Designing a minibinder against NADPH-dependent 7-cyano-7-deazaguanine reductase

The target, NADPH-dependent 7-cyano-7-deazaguanine reductase: MTLHENLKSLGSGTTGYRYARPDATLLEAFPSPFAQPDLNPAGAVGTLHIECPEFTCLCPMTGQPDFARIVIDYQPDTLCVESKSLKLYLGSFRMHGEFHEASVNRICNDLVRLISPLWLTVRGEFTPRGGIPFWPTAEYRRP

The starting binder: GKFLSIEEFVEEVKRKFEENGNTYEDIKEIMKEYAKENGYKMDEQKTAKGNVRVWLYKGKKYILFYIQPKEKKLYVFVKKRR

Predicted structure:
Amino acid sequence: MTLHENLKSLGSGTTGYRYARPDATLLEAFPSPFAQPDLNPAGAVGTLHIECPEFTCLCPMTGQPDFARIVIDYQPDTLCVESKSLKLYLGSFRMHGEFHEASVNRICNDLVRLISPLWLTVRGEFTPRGGIPFWPTAEYRRP
Amino acid sequence: GKFLSIEEFVEEVKRKFEENGNTYEDIKEIMKEYAKENGYKMDEQKTAKGNVRVWLYKGKKYILFYIQPKEKKLYVFVKKRR
Repeated sequence: MTLHENLKSLGSGTTGYRYARPDATLLEAFPSPFAQPDLNPAGAVGTLHIECPEFTCLCPMTGQPDFARIVIDYQPDTLCVESKSLKLYLGSFRMHGEFHEASVNRICNDLVRLISPLWLTVRGEFTPRGGIPFWPTAEYRRP
Repeated sequence: GKFLSIEEFVEEVKRKFEENGNTYEDIKEIMKEYAKENGYKMDEQKTAKGNVRVWLYKGKKYILFYIQPKEKKLYVFVKKRR
């Protein structure tokens, strides 16, 4: 990757970036208040909608940056996604080259492994190149 | 086995967690033994901050142990899958 080689040749802090691979260990969870009777005496069914408008990664073919709004919807069972950690995790894609479908699928699988939700969807609303909108969606529903 | 009920098992895990410094390592062997004796599959995941999620599942049942060592907290959920 020419970009990675240039960053490395400039030295210093650029060699410490996680630009080759997203890092799911950055993700954190917290106990869902919907699953705690003292916090949810009415038994409300909780759903979460999260928009992450500043997602970026690299095109695996050209090395050019891709931009997207990531939209996540889920119904927690026991755990919710901690929002600051989600931001850090999505940021770890910044220098990673991967197809849009694969990135969206990876995010979905990493979140499912983190919180084991009743259902979860991830949609990547990528900025079009050449005028074709490209919005892959990954959907998980517990069997 | 060693425990008569899930409740007994959970209470013993909580007790050892409190006695032994609030780490996953202090309670790992009890969980492994229980899972083996009772036919649960055990999956553990650790975050960069050191928090640990341990899932024990068997059929439609699962038990989640969520360990936050720095906060000295252990959360336990006993659930059925839908």

All structures and effects on binding here are computed predictions, not measurements.

The first mutant, Asn22→His/Tyr62→Arg/Phe77→Trp/Lys79→Arg, appears detrimental to predicted binding. The binder's Tyr62 hydrogen-bonds to target Asp77 and rests against target Thr78. Arginine gives up both contacts and lies beside target Arg142, another positive charge. The larger Trp77 additionally reaches target Leu79, while Arg79 keeps the salt bridge to target Asp77 but leaves Thr78. Position 22 makes no lasting contact. No single mutation can be blamed, and the starting binder remains the best design so far.

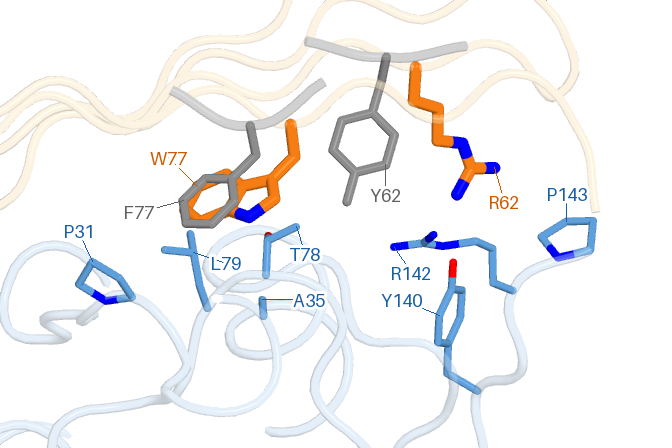
Phe77→Trp and Tyr62→Arg near target Pro31, Thr78 and Arg142, with old side chains gray, new ones orange and target residues blue. Dashes in these pictures mark polar contacts in a single prediction; some don't hold up in repeat predictions, and the text doesn't count them.

After Gln45→Phe/Arg53→Lys/Trp55→Leu, binding is predicted to improve. On the binder's first strand, Gln45 touches only target Arg113, whereas phenylalanine also covers Ala24 and Leu114, plausibly burying more nonpolar surface. On the second strand, Lys53 trades a hydrogen bond to the backbone of target Leu114 for bonds to the Arg113 backbone and Ser116. Leu55 loses nearly all of the tryptophan's packing, which suggests that the large ring is dispensable. All three mutations are carried forward.

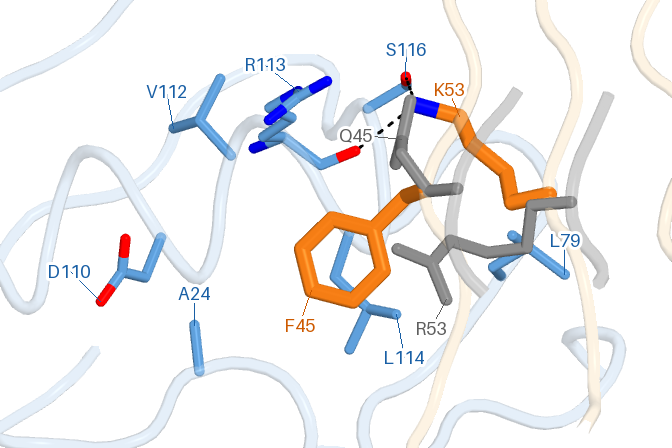
Arg53→Lys and Gln45→Phe beside target Ala24, Arg113, Leu114 and Ser116.

The Ala48→Leu/Lys49→Val/Leu55→Phe/Phe77→Met mutant's computed affinity falls sharply, and it has no reliable placement on the target. In the best design so far, the binder's loop residues Ala48 and Lys49 make backbone hydrogen bonds with target Thr25 and Glu28, and Phe77 rests on target Thr78. Branched side chains may unsettle that loop, but the new contacts are unknown.

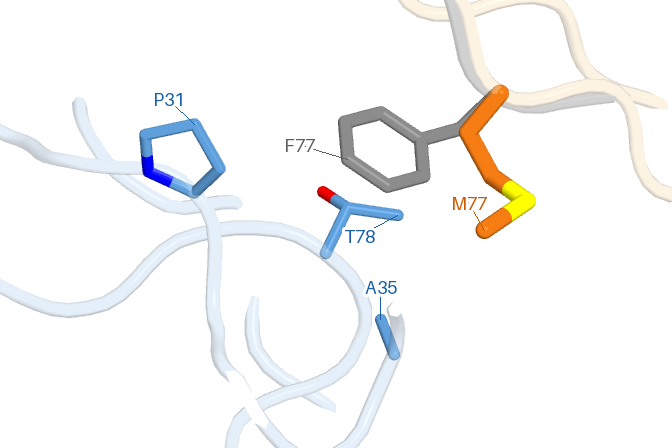
Phe77→Met laid onto the earlier design's pose, near target Pro31, Ala35 and Thr78.

In the calculations, Ile30→Leu/Lys53→Arg/Leu64→Ser/Val76→Ile is predicted to weaken binding. Binder positions 30 and 76 stay out of steady contact. Arg53 no longer packs against target Leu114 or bonds to Ser116. On the third strand, Ser64 exchanges leucine's nonpolar contact with target Leu79 for a hydrogen bond to Thr78, probably a poor trade because it leaves a hydrophobic side chain less covered.

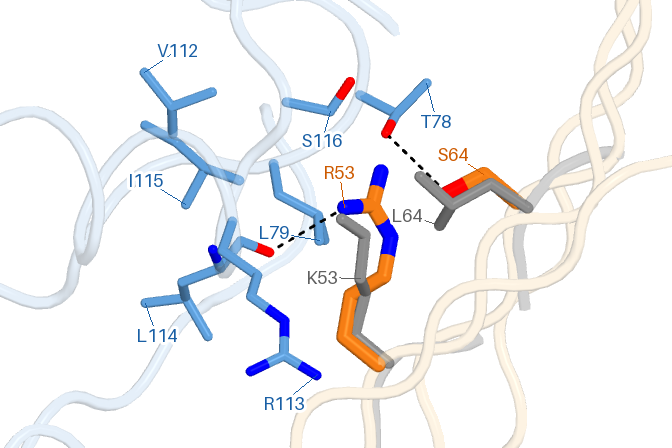
Lys53→Arg and Leu64→Ser near target Thr78, Leu79, Leu114 and Ser116.

The modelled complex bearing Asp43→Trp/Lys49→His/Lys60→Trp/Tyr66→Met is likely far looser than with the best design so far, and its arrangement is uncertain. Tryptophan cannot replace the salt bridge from the binder's Asp43 to target Arg113, and methionine lacks the hydroxyl with which Tyr66 bonds to the backbone of target Ala29. Lys49 also changes, while Lys60 only grazes the target to begin with.

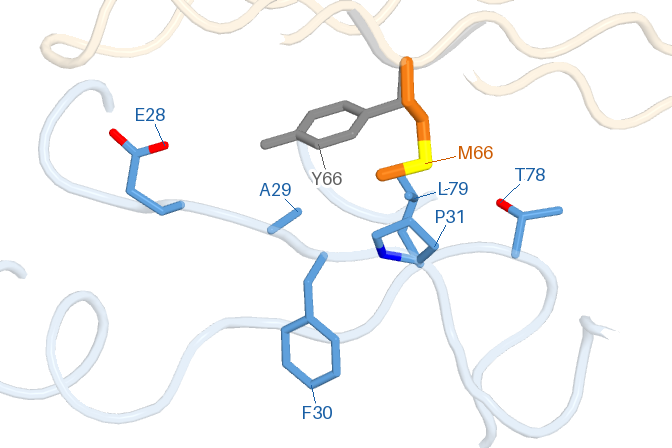
Tyr66→Met laid onto the earlier design's pose, beside target Ala29, Pro31 and Leu79.

For Glu44→Lys/Lys49→Phe/Asn51→Tyr/Phe77→Asn, the prediction is strongly unfavorable, with no dependable bound structure. The binder's Lys49 and Asn51 both engage target Glu28, and aromatic rings may suit this carboxylate poorly. Lys44 would bring a positive charge near target Arg113, and Asn77 removes the ring that covers target Thr78. Any of these could contribute.

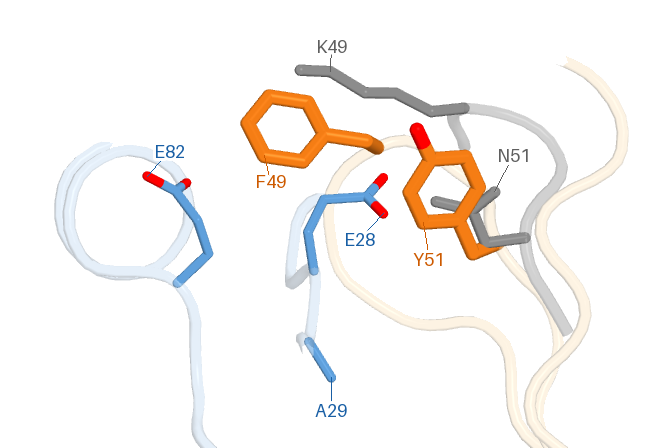
Lys49→Phe and Asn51→Tyr laid onto the earlier design's pose, near target Glu28, Ala29 and Glu82.

Thr47→Ser/Ala48→Glu/Leu64→Ile/Phe77→Ile appears highly detrimental to predicted binding. Ser47 keeps the hydrogen bond to target Glu28 but, lacking threonine's methyl group, loses the packing. Ile64 only brushes target Leu79, while Ile77 still meets Thr78. Glu48 gains a salt bridge to target Arg18, and the binder's Lys49 loses its backbone bond to Glu28. The new charge pair apparently cannot make up for the poorer fit.

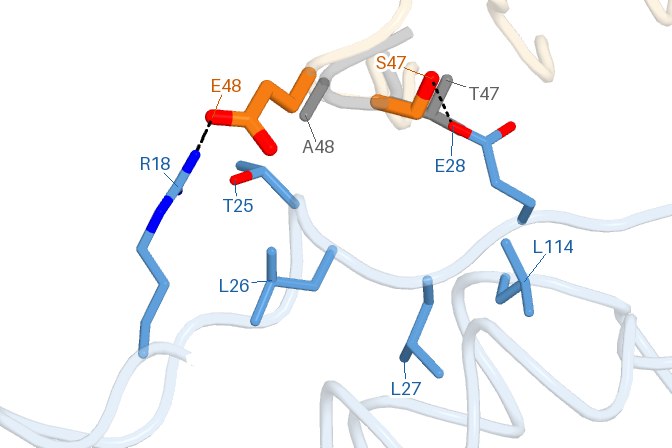
Ala48→Glu and Thr47→Ser near target Arg18, Thr25 and Glu28.

After Phe45→Leu/Tyr62→Phe/Leu64→Asp/Phe77→Asp, binding is expected to deteriorate greatly. Leu45 falls short of target Ala24, and Phe62, without a hydroxyl, loses steady contact altogether. Asp64 bonds to target Ser116 instead of packing against Leu79, and the binder's new Asp77 lies near the target's own Asp77. Lost nonpolar contact and repulsion between like charges are both plausible causes.

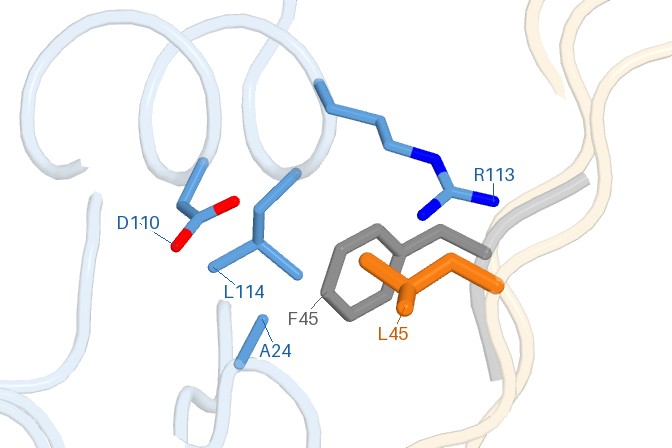
Phe45→Leu beside target Ala24, Arg113 and Leu114.

The Tyr57→Glu/Tyr62→Arg/Tyr66→Leu/Arg81→Tyr mutant's predicted affinity increases. Leu66 gives up the hydrogen bond to the backbone of target Ala29 and settles against Phe30, Pro31 and Leu79, a nonpolar patch that suits leucine. Tyr81 bonds to and packs against target Asp77, where arginine made no lasting contact, and the binder's Lys79 regains a salt bridge to that aspartate. Position 57 stays clear of the target. Arg62 again lies by target Arg142, as in the first mutant, so this pairing of like charges is at least tolerable. All four mutations join the best design so far.

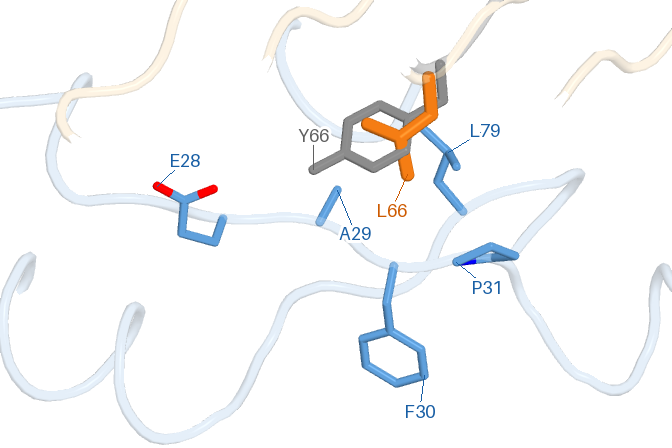
Tyr66→Leu beside target Phe30, Pro31 and Leu79.

Lys60→Tyr/Arg62→Gln/Leu66→Ile/Phe77→Tyr is predicted to weaken binding severely, leaving no trustworthy pose. The mutations at binder positions 66 and 77 look conservative, but isoleucine branches closer to the backbone than leucine and tyrosine adds a polar hydroxyl. Either might disturb the fit around target Pro31, Thr78 and Leu79, and the arginine that lies against target Arg142 is gone too.

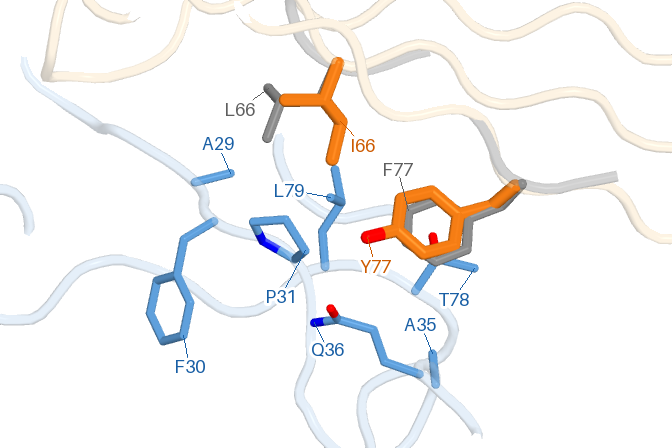
Phe77→Tyr and Leu66→Ile laid onto the earlier design's pose, near target Pro31, Thr78 and Leu79.

With Asp43→Val/Thr47→Tyr/Arg62→Met/Gln68→Val, the modelled complex is likely much looser, and the binder finds no convincing position. Val43 cannot form the salt bridge to target Arg113, and Tyr47 may be too bulky where threonine fits against target Glu28. Arg62 is also replaced, while Gln68 has little contact to lose.

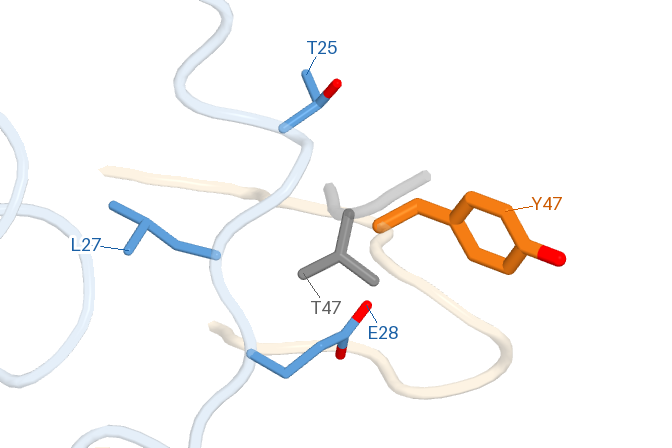
Thr47→Tyr laid onto the earlier design's pose, near target Thr25, Leu27 and Glu28.

For Lys46→His/Lys53→Arg/Leu64→Met/Gln68→Arg, the computed verdict is neutral. Met64 preserves the packing against target Leu79, and His46 only skims Thr25, as lysine does. Arg53 bonds to the backbones of target Arg113 and Leu114 but brings its charge close to Arg113. Arg68 adds a salt bridge to target Glu82 and a bond to the Ala29 backbone, while the binder's Leu66 loses Pro31. Since Arg53 is tolerated here, Ser64 becomes the likelier cause of the fourth mutant's setback. These mutations are not kept.

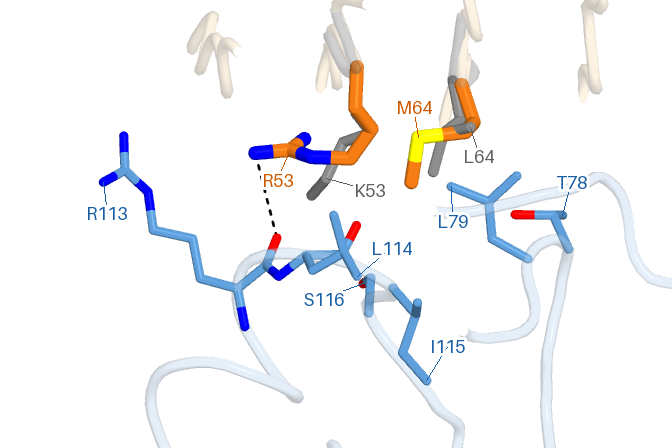
Lys53→Arg and Leu64→Met near target Leu79, Arg113 and Leu114.

Arg62→Val/Leu64→Trp/Tyr75→Ile/Tyr81→Glu appears very damaging to predicted binding, and no clear complex emerges. Trp64 may be too large for the space beside target Leu79, Ile75 removes the ring that rests on target Pro31, and Glu81 would set a negative charge beside target Asp77. Val62 is probably too short to reach target Arg142.

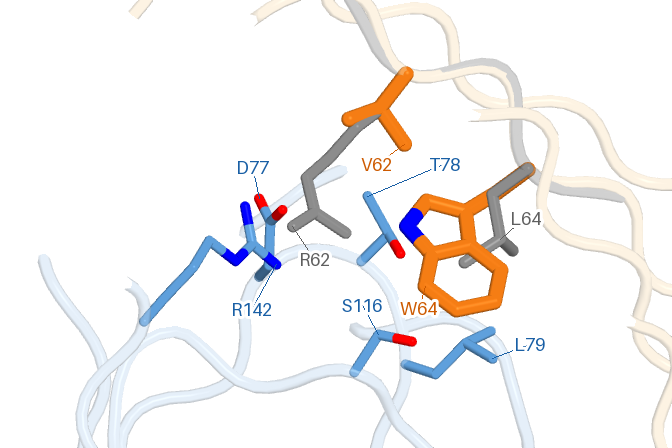
Leu64→Trp and Arg62→Val laid onto the earlier design's pose, near target Leu79, Ser116 and Arg142.

Following Asp43→Glu/Lys49→Glu/Tyr75→Leu/Tyr81→Asp, binding is predicted to deteriorate markedly, with no settled pose. Glu43 retains the charge that pairs with target Arg113, but Glu49 and Asp81 would face the acidic target residues Glu28 and Asp77. Repulsion is a reasonable guess, although losing the tyrosine against target Pro31 may matter as well.

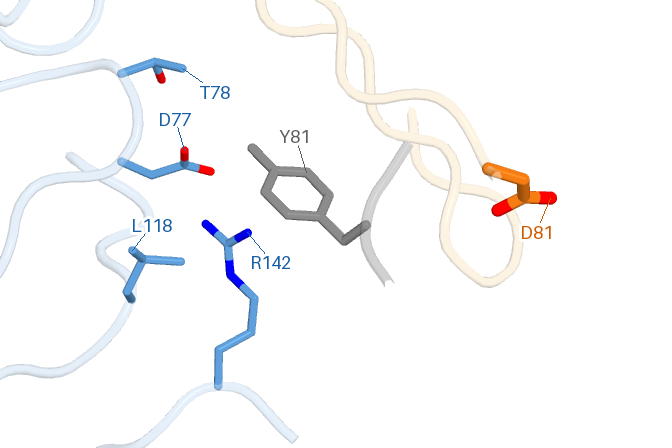
Tyr81→Asp laid onto the earlier design's pose, near target Asp77, Thr78 and Arg142.

The Lys53→Leu/Lys60→Glu/Arg62→Asn/Tyr75→Phe mutant's expected affinity drops steeply, and its placement is unreliable. Leucine cannot supply the hydrogen bonds that the binder's Lys53 makes to target Ser116 and the Arg113 backbone. Asn62 shortens the side chain that reaches target Arg142. Phe75 keeps a ring for target Pro31 and Lys60 is peripheral, so those mutations seem milder, though none is tested alone.

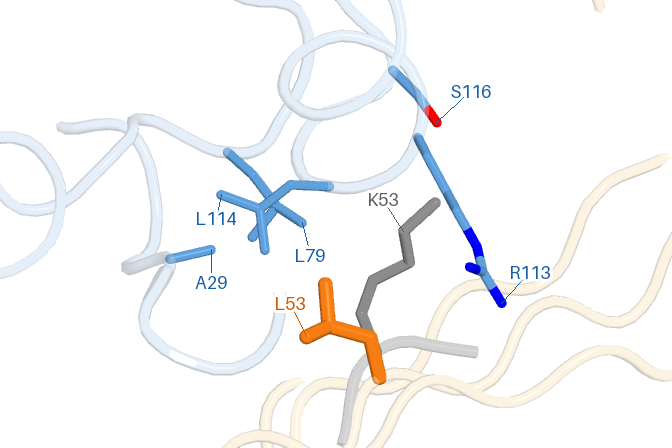
Lys53→Leu near target Leu79, Arg113, Leu114 and Ser116.

In the calculations, Ala48→Gly/Lys49→Glu/Lys60→Met/Arg62→Met is predicted to weaken binding drastically, again without a credible pose. Glycine removes the methyl group next to target Thr25 and may loosen the loop, while Glu49 would again confront target Glu28. Met62 removes the like charge beside target Arg142, but any relief is not enough to rescue this mutant.

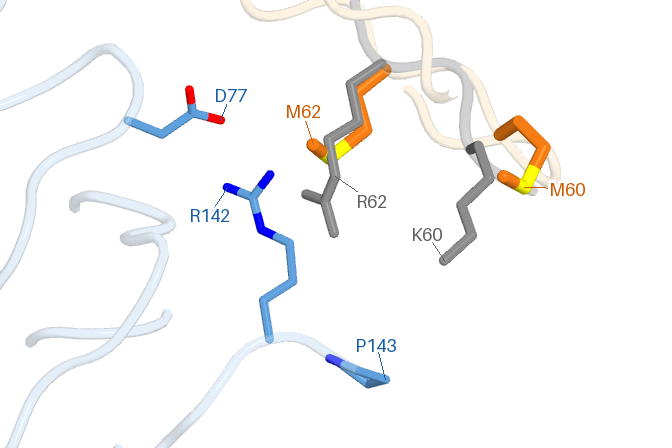
Arg62→Met and Lys60→Met laid onto the earlier design's pose, near target Asp77, Arg142 and Pro143.

The modelled complex bearing Leu66→Ile/Phe77→Met/Tyr81→Asp is likely far looser than with the best design so far. Ile66 keeps target Leu79 but loses Phe30 and Pro31, and the binder's Leu64 slips off Leu79. Met77 still touches target Thr78, whereas Asp81 loses the tyrosine's hold on target Asp77. The nonpolar patch seems to depend on side-chain shape as well as hydrophobicity.

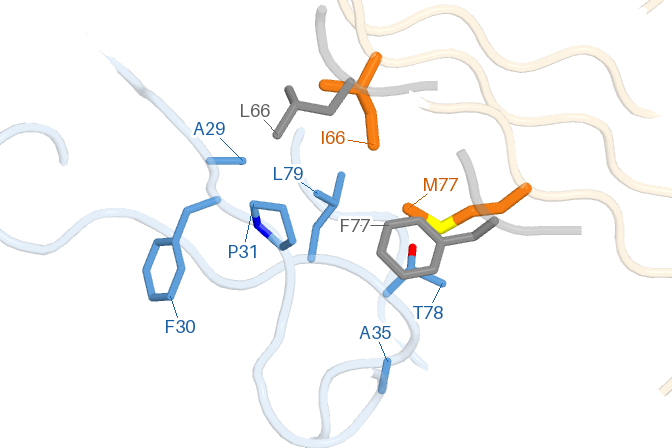
Leu66→Ile and Phe77→Met near target Phe30, Pro31, Thr78 and Leu79.

The best design overall carries Gln45→Phe/Arg53→Lys/Trp55→Leu/Tyr57→Glu/Tyr62→Arg/Tyr66→Leu/Arg81→Tyr. It is predicted to bind far better than the starting binder, and its interface is modelled with confidence.

Its sequence: GKFLSIEEFVEEVKRKFEENGNTYEDIKEIMKEYAKENGYKMDEFKTAKGNVKVLLEKGKKRILFLIQPKEKKLYVFVKKYR

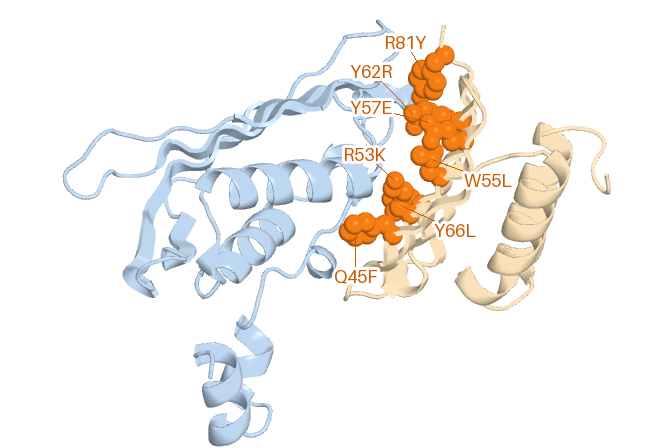
The whole final complex, with the target pale blue, the binder pale orange and side chains that differ from the start as orange spheres.

Because mutations always come in groups, the preference at each position is an inference. The predictions favor nonpolar side chains of the right shape on the binder's strands: phenylalanine at 45 over target Ala24, Arg113 and Leu114, leucine or methionine at 64 against target Leu79, and leucine at 66 across target Phe30, Pro31 and Leu79. Aromatic rings at 75 and 77 cover target Pro31 and Thr78, and every mutant that replaces Tyr75 or Phe77 fares worse.

Around this packing, the predictions favor matched polar partners. Target Arg113 pairs with the binder's Asp43, and its backbone accepts a hydrogen bond from lysine or arginine at 53. Target Thr25 is met by the binder's Ala48, target Glu28 by Thr47, Lys49 and Asn51, and target Asp77 by Lys79 and Tyr81. Arg62 is worth retaining once present, although the contacts do not explain why it suits a site beside target Arg142. The changes to avoid are acidic residues facing target Glu28 or Asp77, substitutions in the segment from 47 to 51, polar or oversized residues at 64, and isoleucine in place of leucine at 64 or 66.